The target is a bacterial arsenate reductase.

Target sequence: MDQITVYEKPTCTTCRNLFVLLKEEGVDFEKVDYHVLGLRTEEVKDILAKTGLSARDVLRRREPVYKELDLGNRDLSEDELVALMVEHPALLERPIVLKGDRGVLARPIDKVRELF

Starting minibinder: MTKKEAVKELKKLYKDFKKSKNDKLAEKIVKFVKEQVKDEDKKYTESDIYDFIYDSVEGQENAYDELVEKFKKYVQ

The predicted pose of the binder on its target:
């Protein structure tokens, strides 16, 4: 009944390997290419609520804009970090998998099995 | 630098990175790739290069093969 949704990027090897795993398990899923579509504040907050992760848990520390904004040295609130991910979608780590009221950051990709 | 020499250098830089996973070595790889690939903005970004590098040591070893194959395709 619950639709599985994957926040992903087409060039991401981890995302493609996750799709192979899901296909092998016979799991239907929907992709959200959030680098093209962008992210909304409510969308990022929903991800955090469903995964149970903090904003810093889902930040891509190796992203060029992370260094440009010096995020490793700034004491920013959850709301401020969410706003930065909305402004810079590349900051959001992927793949993130949502199902109903639950979600995981699928790194490693086997974490998606928690949703089965 | 010839294409063959460039590919050999990329593999050497990656070996050094893989041993320590030092971020400065990753930056060195990214810089080297950008210097060797003339039309990078159409095919992959700096963010994509970082992804290949780190995914390959974070459980997705096929990301290294993808980096090397893309490099071979676009080095000139």
């Amino acid at each position: 009944m619950d639709q599985i949704t994957v926040y992903e990027k087409p060039t991401c090897t981890t995302c493609r390997n996750l799709f192979v795993l899901l296909k092998e398990e016979g799991v239907d899923f929907e992709k959200v290419d959030y680098h093209v579509l962008g992210l909304r504040t409510e969308e990022v907050k929903d991800i955090l609520a469903k995964t149970g992760l903090s904003a810093r848990d889902v930040l891509r520390r190796r992203e060029p804009v992370y260094k440009e904004l010096d995020l490793g040295n700034r004491d920013l609130s959850e709301d401020e970090l969410v706003a930065l991910m909305v402004e810079h979608p590349a900051l959001l780590e992927r793949p993130i998998v949502l199902k109903g009221d639950r979600g995981v950051l699928a790194r490693p990709i086997d974490k998606v099995r928690e949703l089965f | 630098m010839t294409k063959k020499e460039a590919v050999k250098e990329l593999k050497k830089l990656y070996k050094d990175f893989k041993k320590s996973k030092n971020d400065k070595l990753a930056e060195k790889i990214v810089k080297f790739v950008k210097e060797q690939v003339k039309d990078e903005d159409k095919k992959y970004t700096e963010s994509d290069i970082y992804d290949f590098i780190y995914d390959s040591v974070e459980g997705q070893e096929n990301a290294y093969d993808e980096l090397v194959e893309k490099f071979k395709k676009y080095v000139q």

All structures and binding outcomes here are computed from models of the target and binder together, not measured.

## Variant 1

The binder first receives K42F+F52Y+Q60D+Y64F. Its Gln60 rests against target Thr14 and Asn17, hydrogen-bonding to the latter, and its Phe52 grazes target Thr11 and Thr13. Binder Lys42 and Tyr64 make no lasting contact.

The variant ranks far worse than the starting design, which remains the incumbent. No reliable binding arrangement emerges. Shortening Gln60 may cost useful packing, but the four mutations cannot be separated.

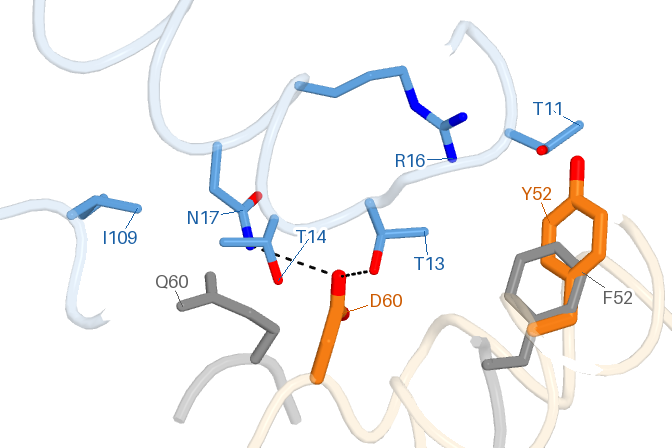
Q60D and F52Y near target Thr11, Thr13, Thr14 and Asn17, with old side chains gray, new ones orange and target residues blue. The close-ups each come from a single predicted structure, whose polar contacts are dashed; the text follows the consensus of the predictions, so the two can differ.

## Variant 2

E9I+K43I replaces charged binder residues in helix 1 and a loop with isoleucine. Neither original residue steadily touches the target.

The pair is predicted to be strongly deleterious, and the binder's placement becomes uncertain. Direct contacts do not explain this, though a greasy side chain may suit the loop poorly.

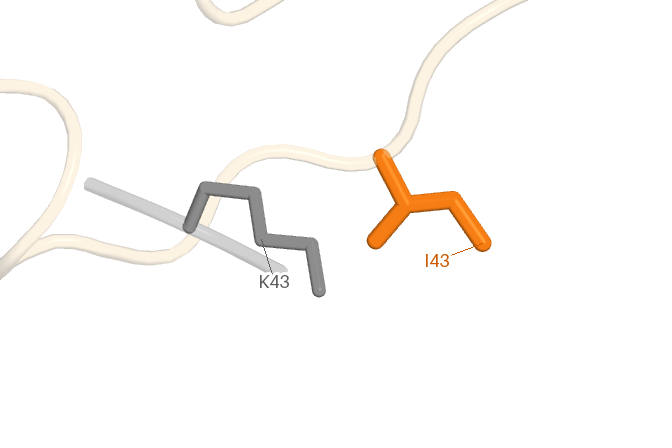
K43I, with the variant overlaid on the incumbent's pose and no target residue close enough to draw.

## Variant 3

V7I+E9I alters two positions in the binder's first helix, neither of which engages the target.

This variant is far inferior by the score and has no dependable pose. The extra bulk at position 7 might disturb the binder's own packing, but the interface offers no explanation.

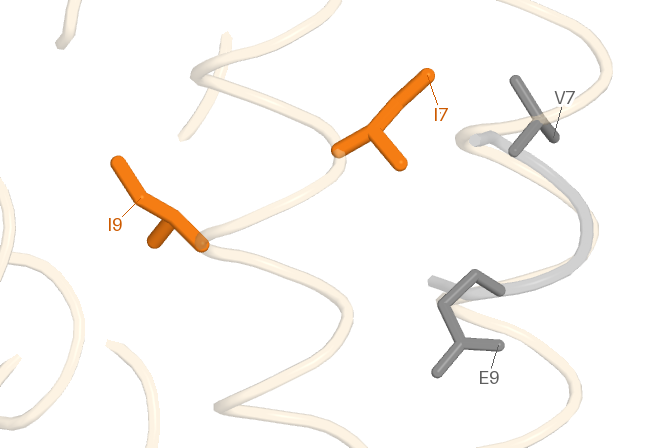
V7I and E9I overlaid on the incumbent's pose, with no target residue in range.

## Variant 4

Next comes F52L+Y54S+A63L. Binder Tyr54 lies against target Arg62, binder Ala63 sits against target Thr13, and binder Phe52 brushes target Thr11 and Thr13.

The modelled interface deteriorates sharply, leaving no trustworthy pose. Serine cannot offer arginine the broad face of an aromatic ring, and leucine may be too large for alanine's place. Either could contribute.

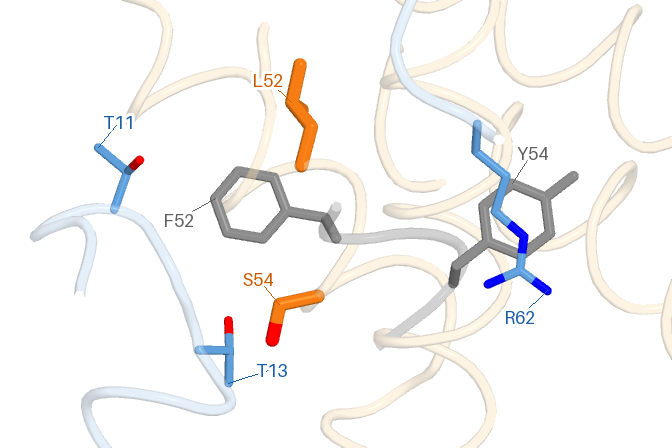
Y54S and F52L overlaid on the incumbent's pose, beside target Thr11, Thr13 and Arg62.

## Variant 5

D48E+D51N changes two aspartates in binder helix 3. Asp48 forms a salt bridge with target Lys9 and both touches and hydrogen-bonds to target Thr11. Asp51 pairs with target Arg60 and Arg94.

The result ranks far worse, with no convincing complex. These mutations look conservative, yet glutamate pushes a charge farther out and asparagine removes one. This basic patch probably needs well-placed negative charge.

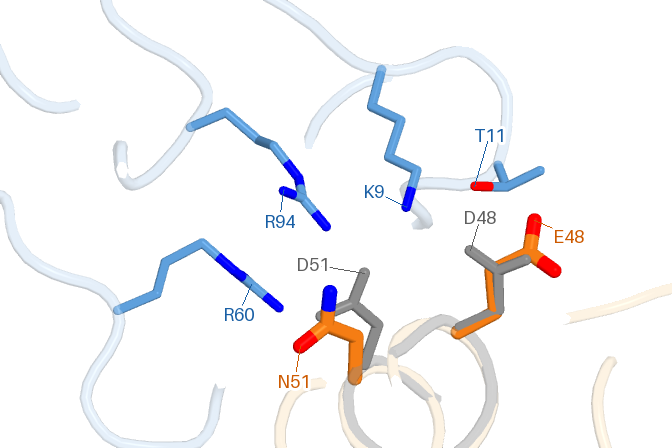
D51N and D48E overlaid on the incumbent's pose, with target Lys9, Thr11, Arg60 and Arg94.

## Variant 6

D51N+E58D neutralizes the binder's partner for target Arg60 and Arg94, and shortens the loop glutamate that pairs with target Arg62.

The variant ranks worse and adopts a different pose. Binder Asn51 now hydrogen-bonds to target Arg107, while binder Asp58 lies against target Cys12 and Thr13, hydrogen-bonding to that threonine's backbone and side chain. The shift suggests that the original salt bridges help set the binder's orientation.

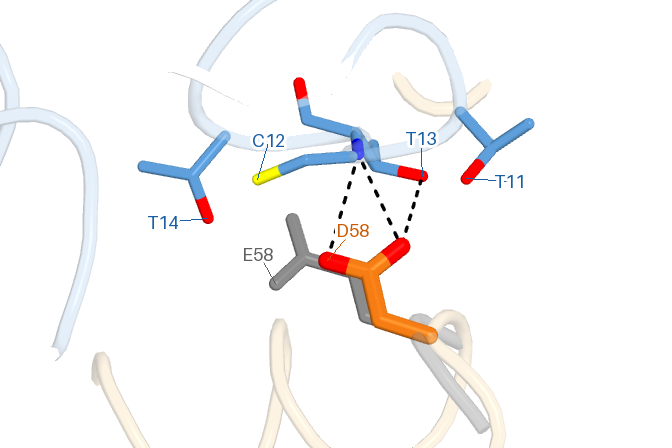
E58D near target Thr11, Cys12, Thr13 and Thr14, with the old binder overlaid on the new pose.

## Variant 7

K43D+F52Y reverses a charge in a binder loop and adds a hydroxyl in helix 3. Lys43 has no stable target contact, and Phe52 only skims target Thr11 and Thr13.

This variant ranks better and becomes the incumbent. Binder Tyr52 hydrogen-bonds to the backbone of target Thr11, which binder Asp43 lightly touches. The new bond is a plausible cause, and added negative charge may also suit this basic surface, but neither mutation is tested alone.

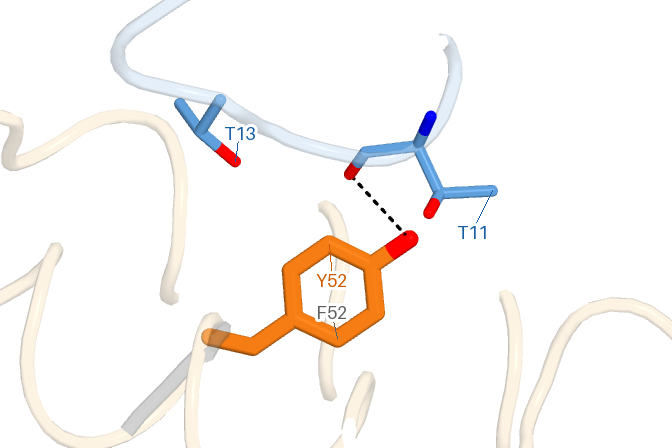
F52Y beside target Thr11 and Thr13.

## Variant 8

On the new incumbent, E27K+D51E+E58R reverses two charges and lengthens a third acidic side chain. Binder Glu27, in helix 2, pairs with target Lys67, Asp51 with target Arg60 and Arg94, and Glu58 with target Arg62.

The combination is predicted to be highly deleterious, and no credible pose is found. Positive side chains facing lysine and arginine would likely turn attraction into repulsion.

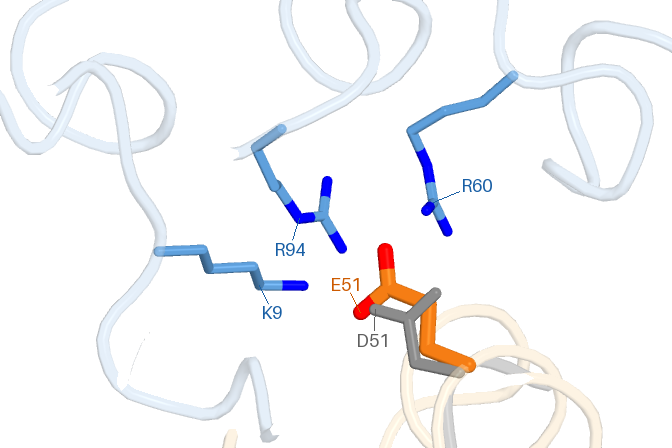
D51E overlaid on the incumbent's pose, near target Lys9, Arg60 and Arg94.

## Variant 9

D48A+N62V makes two polar binder positions nonpolar. Asp48 engages target Lys9 and Thr11, while Asn62, in helix 4, hydrogen-bonds to target Asn17.

By the score the variant is much inferior, and it cannot be placed reliably. Neither new side chain can form a salt bridge or hydrogen bond, which probably leaves those target groups without partners.

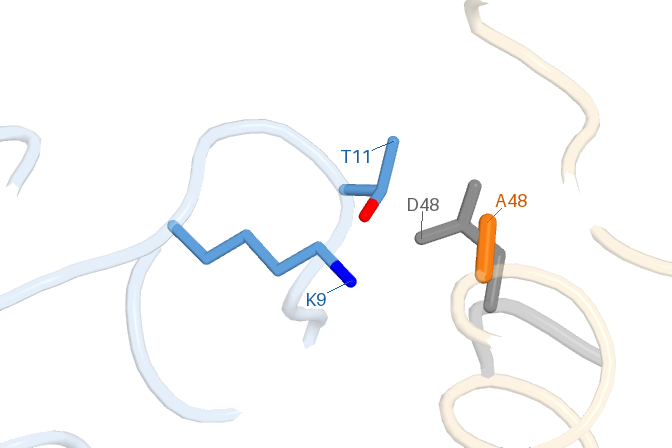
D48A beside target Lys9 and Thr11.

## Variant 10

S47A+Y54D acts on binder helix 3. In the incumbent, Ser47 hydrogen-bonds to target Arg60 and Glu63, and Tyr54 leans on target Arg62.

The pair is predicted to be roughly neutral and is not kept. Binder Ala47 retains only glancing contact, but binder Asp54 stays against target Arg62 and adds a salt bridge. That arginine also gains a salt bridge from binder Asp23 and packing from binder Tyr50.

Meanwhile, the binder loses Glu27's salt bridge to target Lys67, Glu46's packing against target Pro64 and Asp48's hydrogen bond to target Thr11. Gains and losses appear to cancel.

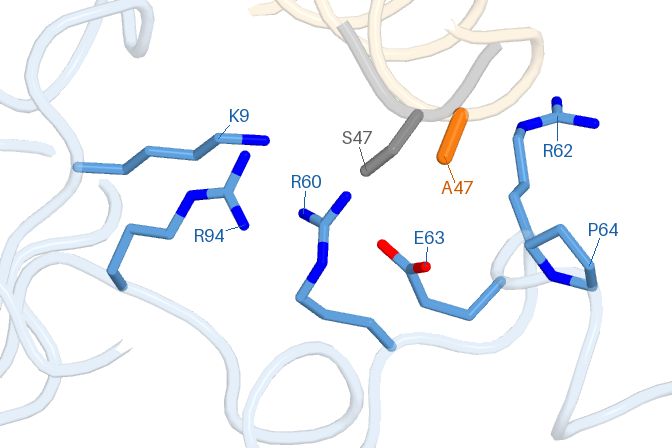
S47A with target Arg60, Arg62, Glu63 and Pro64.

## Variant 11

E58D+N62D puts aspartate at the binder positions that pair with target Arg62 and hydrogen-bond to target Asn17, respectively.

The modelled interface deteriorates. Binder Asp62 keeps the hydrogen bond, but Asp58 loses steady contact, probably for lack of reach. Target Arg62 instead bonds with binder Asp23 and Tyr54. Elsewhere, binder Glu27 releases target Lys67 and binder Glu66 leaves target Thr13, which may add to the cost.

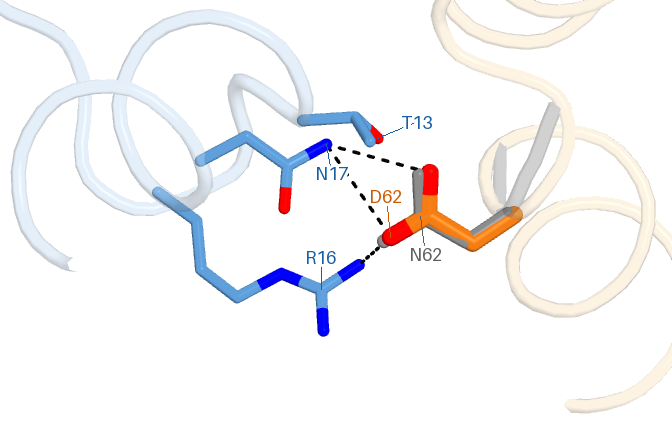
N62D near target Thr13, Arg16 and Asn17.

## Variant 12

In N22K+Q36T+T45S+Q60D, the main contact involved is binder Gln60, against target Thr14 and Asn17. Binder Thr45 grazes target Lys9, and binder Asn22 and Gln36 have no regular target partner.

The variant ranks worse. Binder Asp60 hydrogen-bonds to target Thr13 and Asn17. Thr13 also gains packing from binder Tyr52, but loses that of binder Ala63 and its hydrogen bond with binder Glu66. The salt bridge from binder Glu58 to target Arg62 disappears, and binder Lys70 approaches the similarly charged target Arg16. The new contacts seem not to repay this disruption.

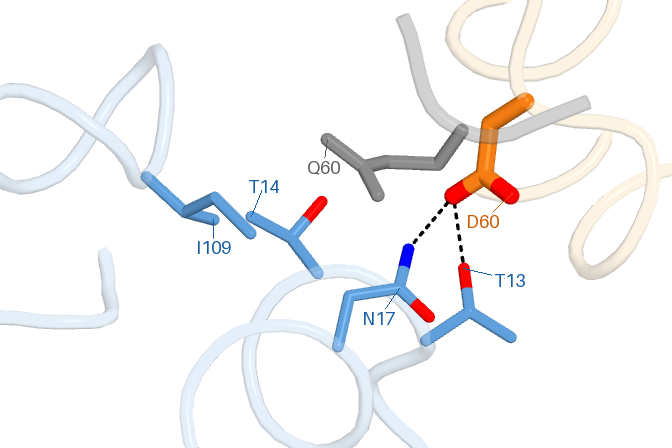
Q60D among target Thr13, Thr14, Asn17 and Ile109.

## Variant 13

T45D+Y52H+D55N+A63T includes binder Asp55, which hydrogen-bonds to target Thr14 and pairs with target Arg107. Binder Tyr52 bonds to the target's Thr11 backbone, Ala63 meets target Thr13, and Thr45 brushes target Lys9.

Together these are predicted to be strongly deleterious, with no settled pose. Losing the charge opposite Arg107 is one likely cause, and the shorter histidine may also miss the backbone that tyrosine reaches.

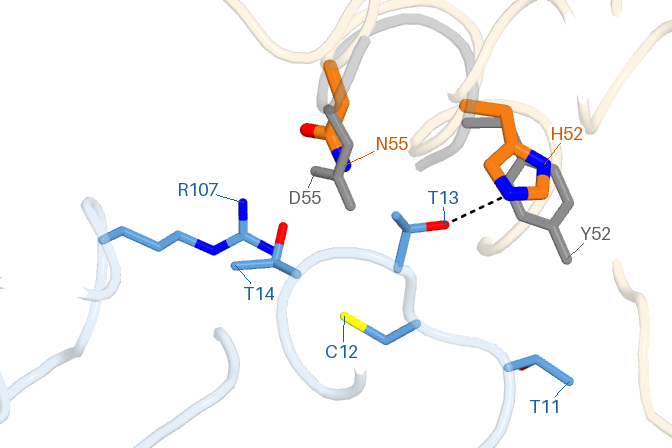
D55N and Y52H with target Thr11, Thr13, Thr14 and Arg107.

## Variant 14

E9I+L25E+K42G+K72E spans binder helices 1, 2 and 4 and a loop. None of the original residues consistently contacts the target.

The variant is superior by the score, so all four mutations carry forward. The new residues make no steady contact either, leaving the gain unexplained, though a more negative binder may complement the basic site. E9I also appears in two much poorer variants above, a reminder not to judge one mutation by its group's result.

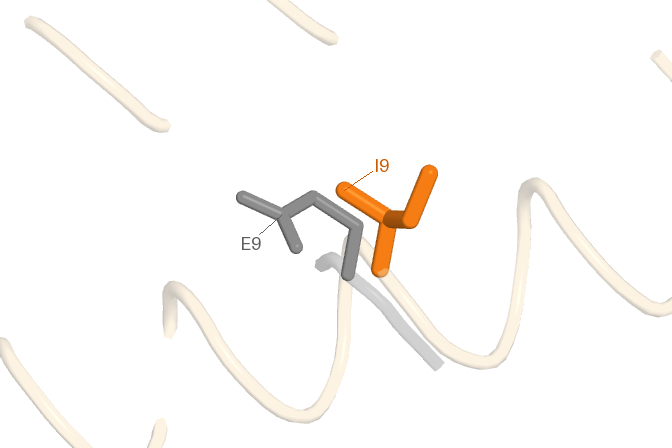
E9I, with no target residue near enough to show.

## Variant 15

D43L+T45W+N62H introduces larger side chains. Binder loop residues Asp43 and Thr45 lightly touch target Thr11 and Lys9, respectively, and binder Asn62 hydrogen-bonds to target Asn17.

It ranks far worse than the new incumbent and yields no reliable complex. Hydrophobic bulk may crowd this polar edge, and histidine may not reproduce asparagine's bonding geometry.

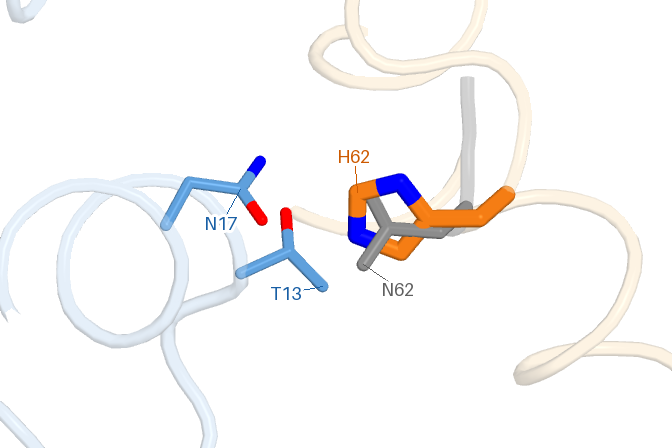
N62H beside target Thr13 and Asn17.

## Variant 16

D48S+A63L+E66H reaches across binder helices 3 and 4. Asp48 engages target Lys9 and Thr11, Ala63 rests on target Thr13, and Glu66 hydrogen-bonds to that threonine while pairing with target Arg16.

The modelled interface deteriorates severely, and the pose is unresolved. Removing acidic partners for lysine and arginine probably hurts, and leucine may again be too large at position 63.

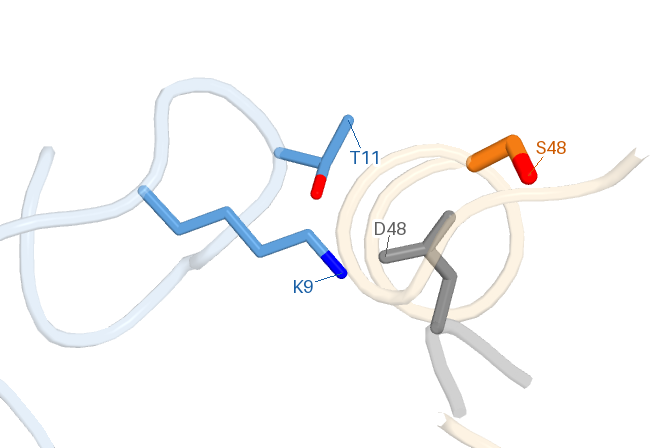
D48S overlaid on the incumbent's pose, near target Lys9 and Thr11.

## Variant 17

S20T+Q36R+E61P changes binder residues in helices 1, 2 and 4, all without persistent target contacts.

The set is predicted to be beneficial and joins the incumbent. The replacements also stay clear of steady contact, so any explanation is indirect. Proline at the start of helix 4 might stiffen the backbone between binder Gln60 and Asn62, which both engage target Asn17, but its effect is not isolated.

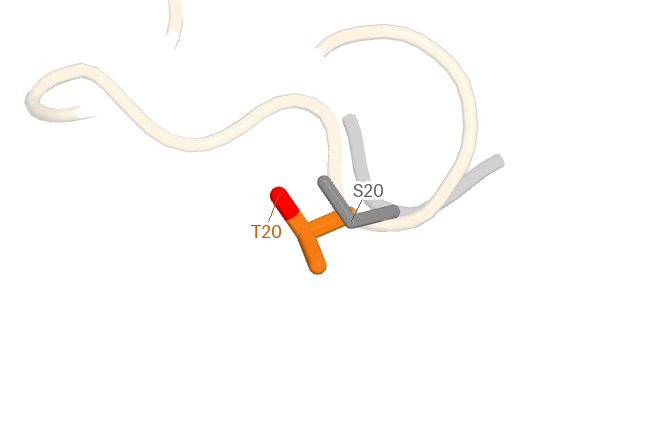
S20T, with no target residue within drawing distance.

## Variant 18

S47H+Y50Q+E58D+Q60Y covers binder helix 3 and the following loop. Ser47 bonds to target Arg60 and Glu63, and Tyr50 skims target Arg62 and Lys67. Glu58 pairs with target Arg62, and Gln60 lies against target Thr14 and Asn17.

The variant is far inferior by the score, with no clear placement. Rings at positions 47 and 60 may not fit, and the shorter acid at 58 may again fall short of its partner.

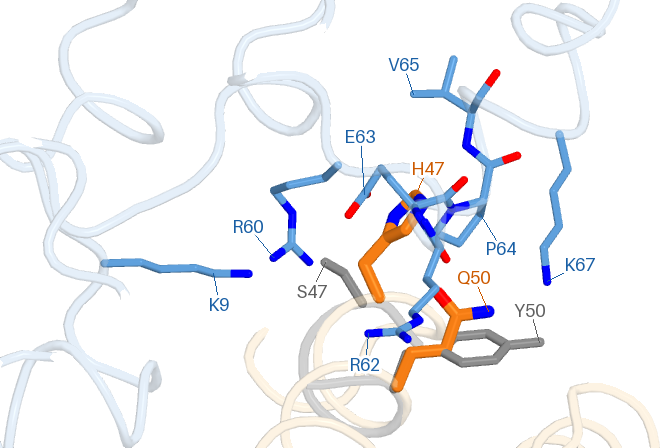
S47H and Y50Q overlaid on the incumbent's pose, with target Arg60, Arg62, Glu63 and Lys67.

## Variant 19

Y54Q+D55E+N62Y+E66Q alters binder helices 3 and 4. Tyr54 contacts target Arg62, Asp55 target Thr14 and Arg107, Asn62 target Asn17, and Glu66 target Arg16.

This ranks far worse and gives no dependable pose. Lost aromatic packing, a displaced charge, added bulk and a neutralized acid could each play a part.

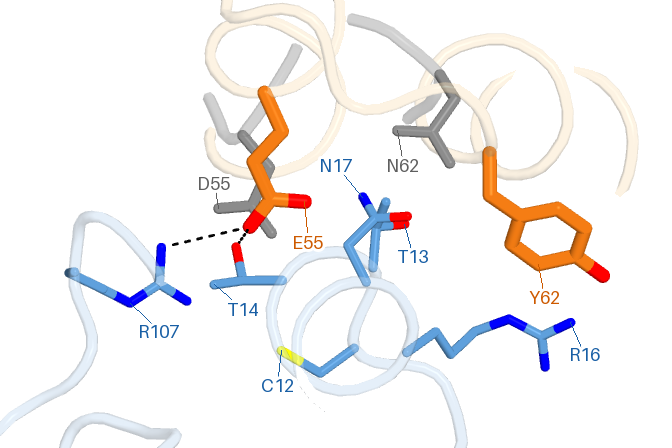
D55E and N62Y near target Thr14, Arg16, Asn17 and Arg107.

## The resulting design

The best design is variant 17, which ranks far better than the start and has a confidently predicted interface. It combines K43D+F52Y, E9I+L25E+K42G+K72E and S20T+Q36R+E61P.

Final sequence: MTKKEAVKILKKLYKDFKKTKNDKEAEKIVKFVKERVKDEDGDYTESDIYDYIYDSVEGQPNAYDELVEKFEKYVQ

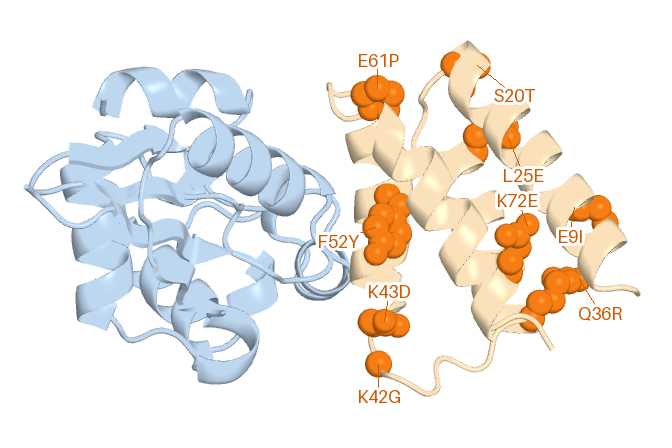
The whole final complex, with the target pale blue, the binder pale orange and side chains that differ from the start as orange spheres.

The predictions favor a binder that meets this target's basic residues with well-placed acids. Helix 3 is central: Asp48 faces target Lys9, Asp51 target Arg60 and Arg94, and Asp55 target Arg107. Around it, binder Glu27, Glu58 and Glu66 reach target Lys67, Arg62 and Arg16, respectively.

Between those charges, the models favor hydrogen bonds from binder Ser47 to target Arg60 and Glu63, from binder Tyr52 to the target's Thr11 backbone, and from binder Gln60 and Asn62 to target Asn17. Packing comes from binder Glu46 against target Pro64, a small Ala63 against target Thr13, and Tyr54 against target Arg62. Positions 47 and 54 have some latitude, since S47A+Y54D is about neutral.

The predictions disfavor combinations that remove, reverse or resize the interface acids, or add bulk at binder positions 45, 47, 60, 62 and 63, though these grouped mutations leave individual effects uncertain. Changes away from the interface can go either way, but every favored variant leaves the salt-bridging acids as they are.